User: The target is a type II toxin-antitoxin system mRNA interferase toxin of the RelE/StbE family, from Desulfuromonadia.

Target sequence: MSFRIIWHKGALNDLKQLDKPVRGRIFEKVETYLSQNPASIGKPLKENLAGMFRYRYGDYRVIYVLDLTDQTMTILEVGHRRAVYRR

Starting nanobody, numbered sequentially: QVQLQESGGGLVQPGGSLRLSCAASGSTVRNRVLGWYRQAPGKQREPVAISLDPGDTRYAEPVKGRFTISRDNAQNKVYLQMNSLKPEDTAVYYCWLYLRGLALLSWGQGTQVTVSS

A model of the two together, with the target as the first chain:
């Protein structure tokens, strides 16, 4: 059963900062793929004590929190990050 | 550089109340995702409460209706009001802040809550 998506205002503002094609791809991946199995597809944040997860899409990451009772996931941040080292 | 210090724990009888405080320095609590978790002896840490903003607070099922998370932006503090305490609430309680951009949580040192008759 898929999770209902809630986009927190911080994440919506993050999306507006992205190039339109990237924004569209990330939005689609979250709404149609990540929402299907967000606890297994994403990775818990280190120490996973807040129930928060990270999903990686290329050089971007999506941070979210799950509510298993309501079957909702709230997207908190979408960020671009350059790796410390590259090949 | 972000430091959190919890206080307000103690020994309380079942049915009693405590208010935990968390003082933050090196970062404001304003506009942050923040919360509390707890760890009982021999158990994994578990979430207690999360505040996405002052109007959007969520609680773990065992504490719903009994605990209330809040923040004071002027004092730069986070609170956890704990009512109707039960022996199973006995744990060390930690506050945390989410550090946007870093995708990391900053944690306090914890404060012990013991509920026993």
């Amino acid at each position: 059963m898929s999770f209902r998506i809630i986009w927190h205002k911080g994440a919506l503002n993050d999306l507006k900062q992205l190039d339109k094609p990237v924004r569209g791809r990330i939005f689609e991946k979250v709404e149609t793929y990540l929402s299907q199995n967000p606890a297994s597809i994403g990775k818990p944040l280190k120490e996973n004590l807040a129930g928060m997860f990270r999903y990686r899409y290329g050089d971007y990451r999506v941070i979210y929190v799950l509510d298993l009772t309501d079957q909702t996931m709230t997207i908190l941040e979408v960020g671009h990050r350059r790796a410390v080292y590259r090949r | 550089q972000v430091q959190l210090q919890e206080s307000g724990g103690g020994l309380v009888q079942p049915g009693g109340s405590l208010r935990l405080s968390c003082a933050a320095s090196g970062s404001t609590v304003r506009n942050r995702v923040l919360g509390w978790y707890r760890q009982a002896p021999g158990k994994q840490r578990e979430p207690v409460a999360i505040s996405l903003d002052p109007g959007d607070t969520r609680y773990a099922e065992p504490v719903k209706g009994r605990f209330t998370i809040s923040r004071d932006n002027a004092q730069n503090k986070v609170y956890l009001q704990m009512n109707s305490l039960k022996p199973e609430d006995t744990a060390v309680y930690y506050c945390w802040l989410y550090l946007r951009g870093l995708a990391l949580l900053s944690w306090g040192q914890g404060t012990q809550v013991t509920v026993s008759s």

Model: Every structure and every change in binding here comes from computation, not measurement.

User: What happens with G101A and L105I in the nanobody's CDR3?

Model: The variant comes out behind in the prediction. Gly101 made backbone hydrogen bonds to the target's Arg61 and Glu77, while alanine holds no steady contact. Ile105 reaches the target's Leu45, where leucine only grazed Ala50 and Met52. The loop may need glycine's flexibility, but the paired swaps leave that uncertain.

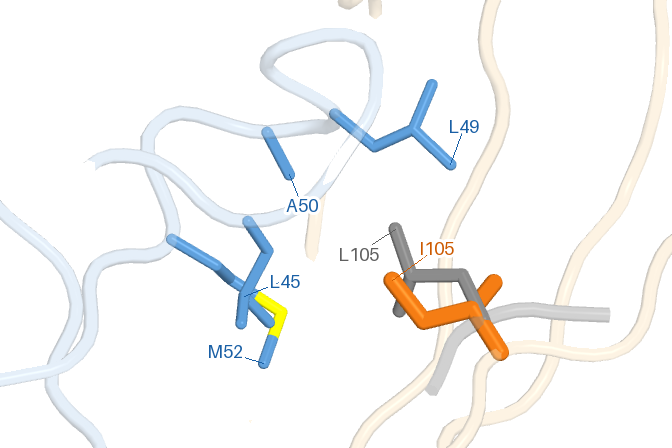
L105I near the target's Leu45, Leu49, Ala50 and Met52, with the old side chain gray, the new one orange and target residues blue. Here and below, any dashes link polar atoms that lie close in one sampled model; the discussion ignores those that don't recur across predictions.

User: What about D53Q in CDR2?

Model: Computed binding stays about level. Asp53 hydrogen-bonded to the target's His8, and glutamine rests against it instead. The nanobody's Leu52 gains a backbone bond to His8 while its Arg58 loses a bond to the target's Thr74, so gains and losses may cancel.

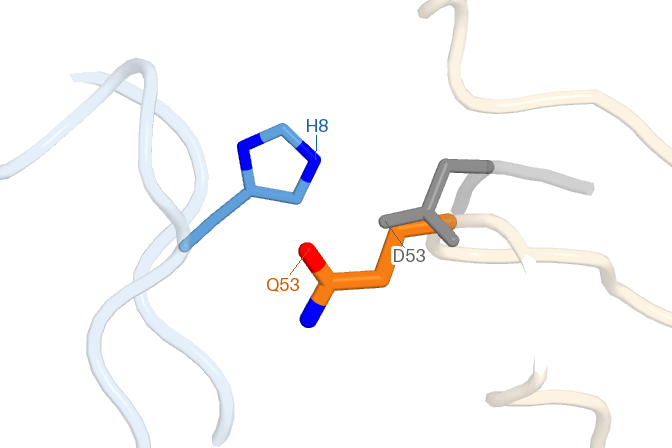
D53Q beside the target's His8.

User: And L52M with G101D?

Model: The pair is predicted to impair binding. In CDR2, Met52 keeps leucine's contacts with the target's Thr74 and Leu76 and adds Val65. Asp101 loses glycine's backbone bonds, and its charge may be unwelcome near the target's Glu77.

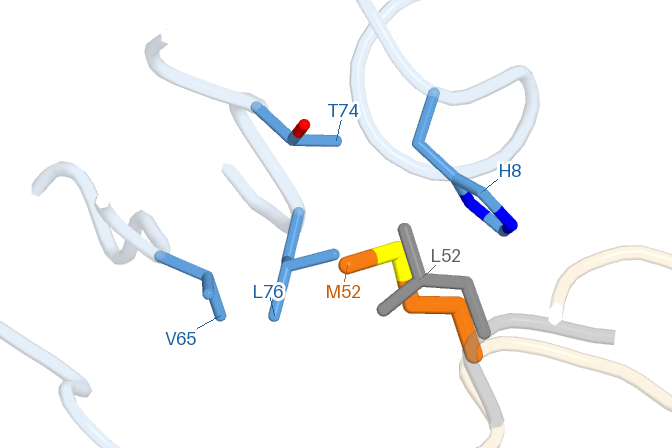
L52M among the target's His8, Val65, Thr74 and Leu76.

User: How do V33R and L52D fare?

Model: Computed binding goes down. In CDR1, Arg33 keeps valine's contact with the target's Leu76 and adds Met52, but Asp52 leaves Thr74 and only brushes Leu76. Both swaps bring charge to a largely nonpolar patch, so either could be responsible.

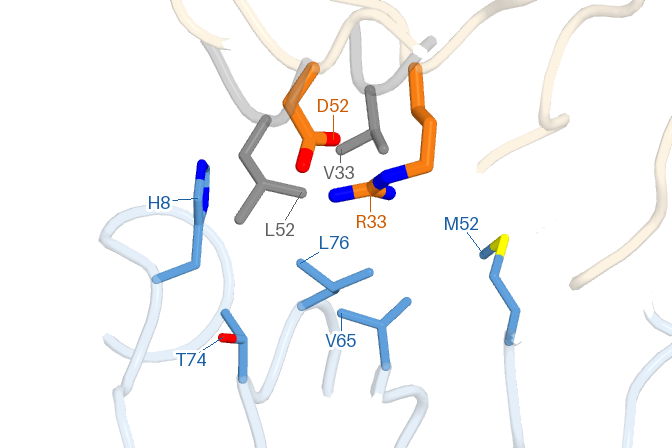
V33R and L52D with the target's His8, Met52, Val65, Thr74 and Leu76.

User: What does R58L do in CDR2?

Model: It comes out behind in the prediction. Leucine trades arginine's hydrogen bond to the target's Thr74 for contact with Val65 and Asp67, and the nanobody's Leu52 slips off the target's Leu76. The new packing apparently does not repay those losses.

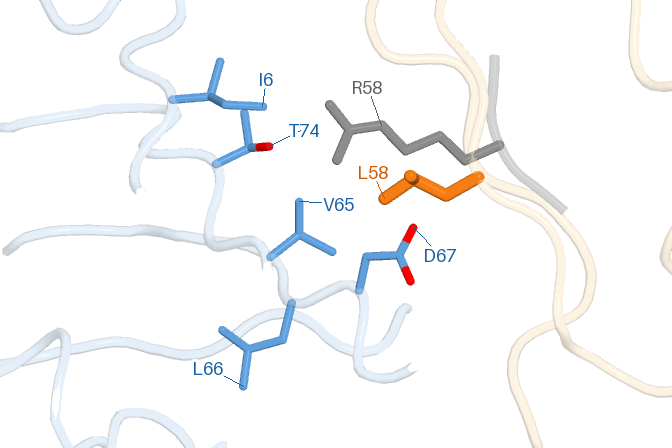
R58L near the target's Ile6, Val65, Leu66, Asp67 and Thr74.

User: Suppose D53Q is combined with L105S?

Model: Computed binding goes up, making this the best design so far. Gln53 again lies against the target's His8 in place of aspartate's hydrogen bond, and Ser105 skims Leu49 instead of Ala50 and Met52. The pose shifts, bringing the nanobody's Val33 and the backbone of its Leu52 to His8. D53Q alone changed little, so serine may help the nanobody settle, by itself or together with glutamine.

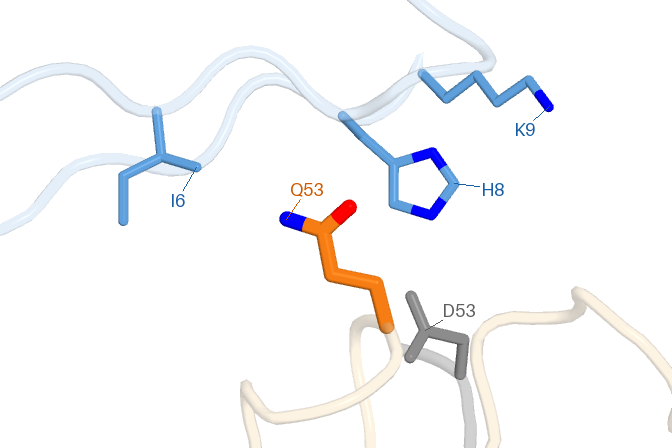
D53Q with the target's Ile6, His8 and Lys9.

User: From there, what about G101S and A103H?

Model: The variant falls far behind in the prediction. Both original residues made backbone bonds to the target's Glu77, and Ala103 also touched Ile63. No reliable pose emerges for the new pair, so I can only infer that this stretch of CDR3 has little room for larger side chains.

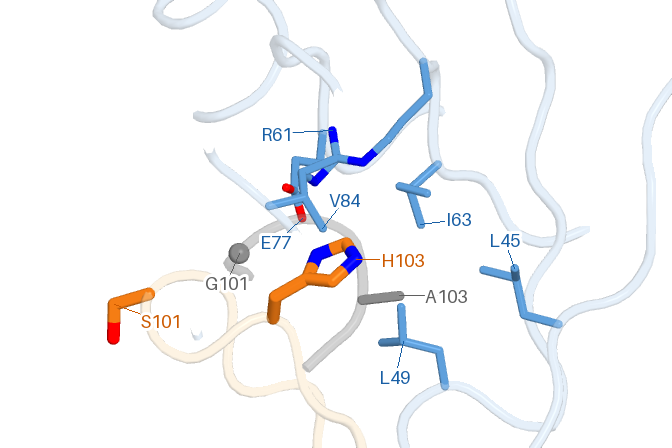
G101S and A103H with the target's Leu45, Leu49, Arg61, Ile63, Glu77 and Val84.

User: And L102E, between those positions?

Model: It is predicted to impair binding severely. Leu102 nestled against the target's Arg61, Glu77 and Gly79, with a backbone bond to Glu77. Glutamate lies against Arg86 instead, and the neighbouring Ala103 loses its hold too. Repulsion from Glu77 plausibly displaces the loop.

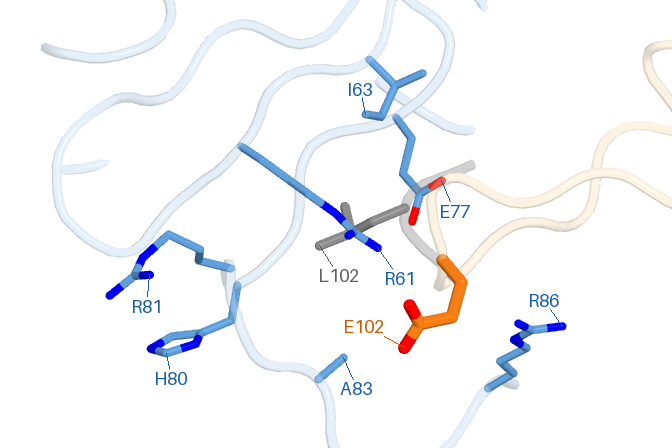
L102E near the target's Arg61, Ile63, Glu77, Ala83 and Arg86.

User: What comes of D56K in CDR2?

Model: Computed binding drops sharply. Aspartate and lysine both just graze the target's Ile6, so their own contacts do not explain it. Elsewhere, the nanobody's Gln53 and Trp107 lose touch with the target's His8 and Asn48, respectively, hinting at a wider disturbance from the charge reversal.

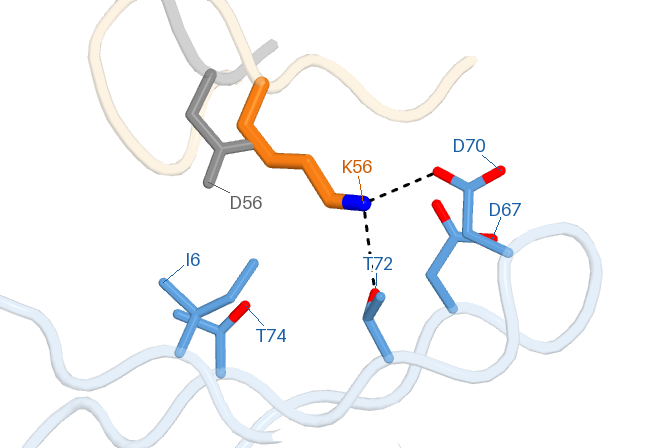
D56K with the target's Ile6, Asp67, Asp70, Thr72 and Thr74.

User: How about Y98S with L102F in CDR3?

Model: This pair comes out far behind, and the prediction finds no dependable pose. Tyr98 lay against the target's Met52 and Leu76 and hydrogen-bonded to Glu77, a span serine is too short to cover. Phenylalanine might also crowd Leu102's place by Glu77, and the effects cannot be separated.

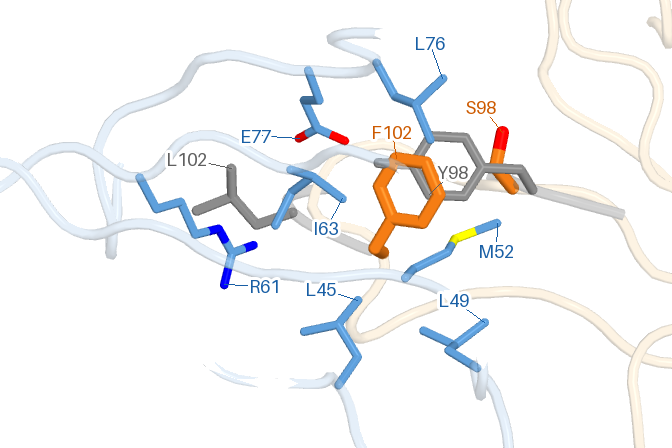
Y98S and L102F near the target's Met52, Arg61, Ile63, Leu76 and Glu77.

User: And L102I with A103P?

Model: Computed binding goes down steeply, and the pose moves. Both backbone bonds to the target's Glu77 vanish, Ile102 only brushes Ala83 and Val84, and Pro103 finds no lasting contact. Proline has no backbone NH to donate, though isoleucine's branching could also distort the loop.

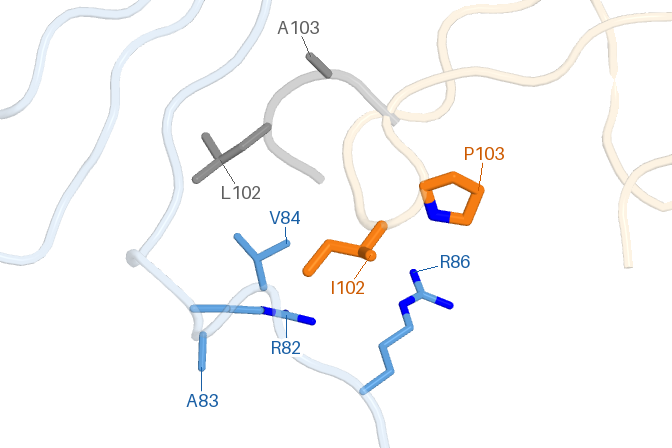
L102I and A103P near the target's Arg82, Ala83, Val84 and Arg86, with the old binder laid onto the new pose.

User: What does V33L do?

Model: It is predicted to impair binding greatly. Valine touched the target's His8, whereas leucine touches Leu76. That exchange hardly explains so large a drop, though the longer side chain may fit poorly here.

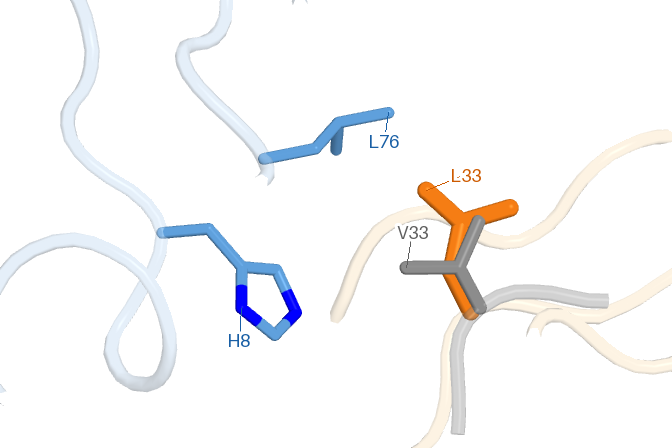
V33L with the target's His8 and Leu76.

User: What about L104T in CDR3?

Model: It comes out ahead in the prediction and becomes the best design so far. Leu104 had no stable partner, while threonine hydrogen-bonds to the target's Asn48. The pose shifts, and the framework's Tyr37 and Pro47 meet the target's Ala50 and Gly51, respectively. A small polar side chain seems to suit this target loop.

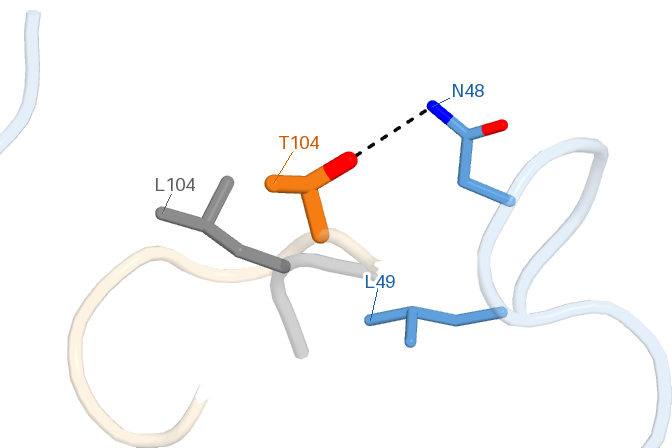
L104T beside the target's Asn48 and Leu49.

User: Building on that, how do R58D and S105G fare?

Model: Computed binding falls a long way. Arg58 lay against the target's Asp67, and Ser105 now touched Asn48 and bonded to its backbone. Neither replacement keeps a steady contact. Aspartate may be repelled by Asp67, and glycine has no hydroxyl to offer, so both could contribute.

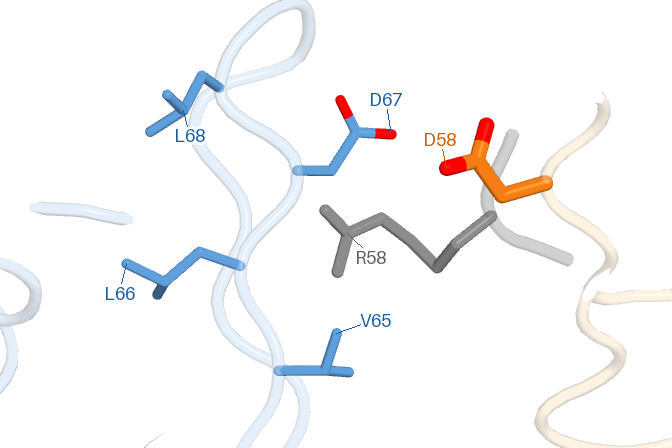
R58D near the target's Val65, Leu66, Asp67 and Leu68.

User: And R58F?

Model: This swap is predicted to improve binding, giving a new best design so far. Phenylalanine sits on the target's Val65, where arginine leaned on Asp67, and the nanobody's Gln53 gains a bond to the backbone of the target's Trp7. Leucine also reached Val65 yet fell behind, so the flat ring or the changed pose probably matters more than greasiness alone.

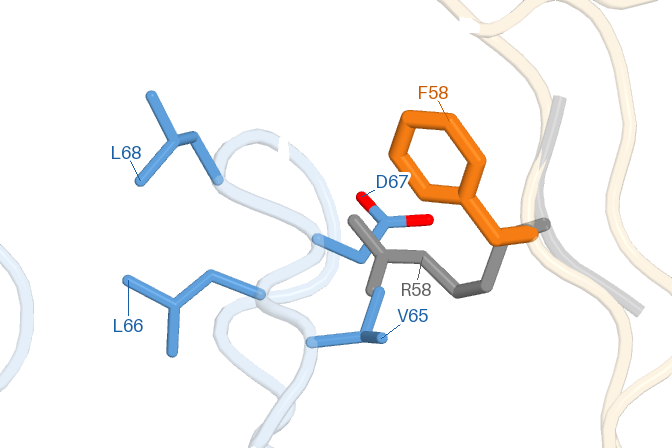
R58F near the target's Val65, Leu66, Asp67 and Leu68.

User: What does L52M do by itself on that design?

Model: Computed binding is essentially unchanged, so leucine stays. Methionine keeps the backbone bond to the target's His8 and the contacts with Val65, Thr74 and Leu76. That points toward G101D as the trouble in the earlier pair, although the surrounding design differs.

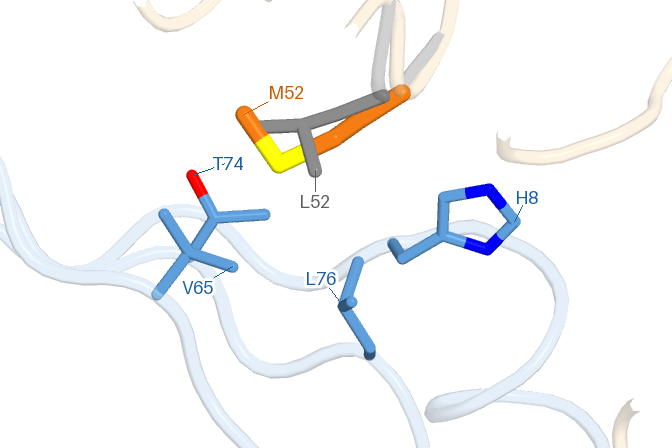
L52M with the target's His8, Val65, Thr74 and Leu76.

User: And L52V?

Model: It comes out behind in the prediction. Valine keeps the target's His8, Thr74 and Leu76 but no longer reaches Val65, and the nanobody's Asp56 loses its bond to Thr74. The patch seems to need a longer side chain.

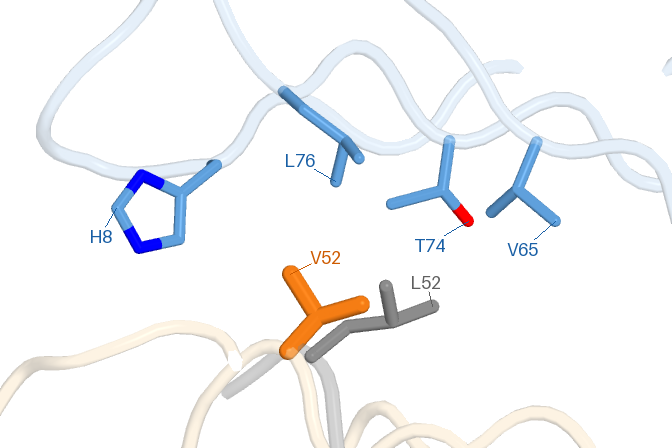
L52V with the target's His8, Val65, Thr74 and Leu76.

User: What happens with F58N and S105E?

Model: Together they are predicted to impair binding heavily. Asn58 meets the target's Ile6 instead of Val65, and Glu105 abandons serine's bond to Asn48 to lie against Met52. The pose shifts, and either lost contact could be the cause.

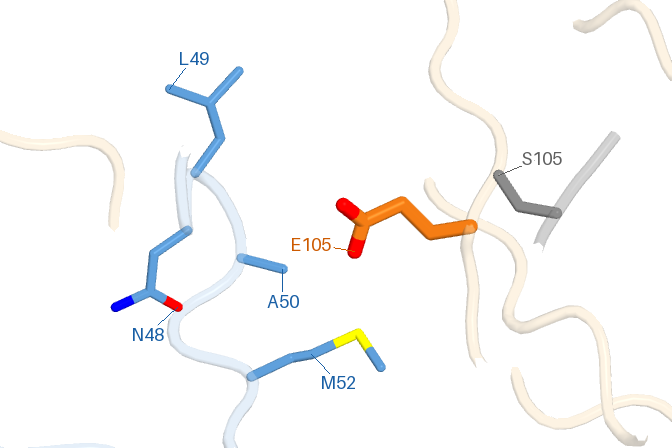
S105E near the target's Asn48, Leu49, Ala50 and Met52.

User: Which design is best overall?

Model: The one carrying D53Q, R58F, L104T and L105S. It comes out far ahead of the start in the prediction, with a confidently modelled interface.

Its sequence: QVQLQESGGGLVQPGGSLRLSCAASGSTVRNRVLGWYRQAPGKQREPVAISLQPGDTFYAEPVKGRFTISRDNAQNKVYLQMNSLKPEDTAVYYCWLYLRGLATSSWGQGTQVTVSS

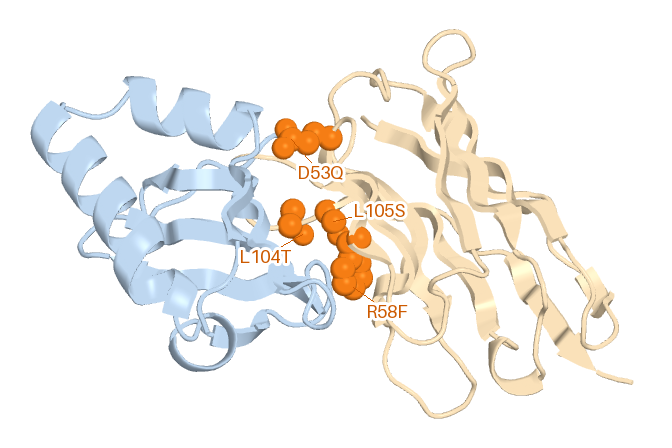
The whole final complex, with the target pale blue, the nanobody pale orange and side chains that differ from the start as orange spheres.

User: So what does this target want from a binder?

Model: The predictions favor a CDR3 that hydrogen-bonds to the target's Glu77 through Tyr98 and the Gly101 backbone, with Arg100 forming a salt bridge to the target's Asp14. Gly101, Leu102 and Ala103 look best left alone, since every variant touching them falls behind. Small hydroxyl side chains at nanobody positions 104 and 105 suit the target's Asn48.

Across the target's Val65, Thr74 and Leu76, the predictions favor leucine or methionine at nanobody position 52 and phenylalanine at 58. The nanobody's Val33 and Gln53 meet the target's His8, and its Asp56 bonds to Thr74. The changes to avoid are lengthening Val33, shortening Leu52, reversing the charge of Asp56 and bringing acidic side chains toward the target's Glu77.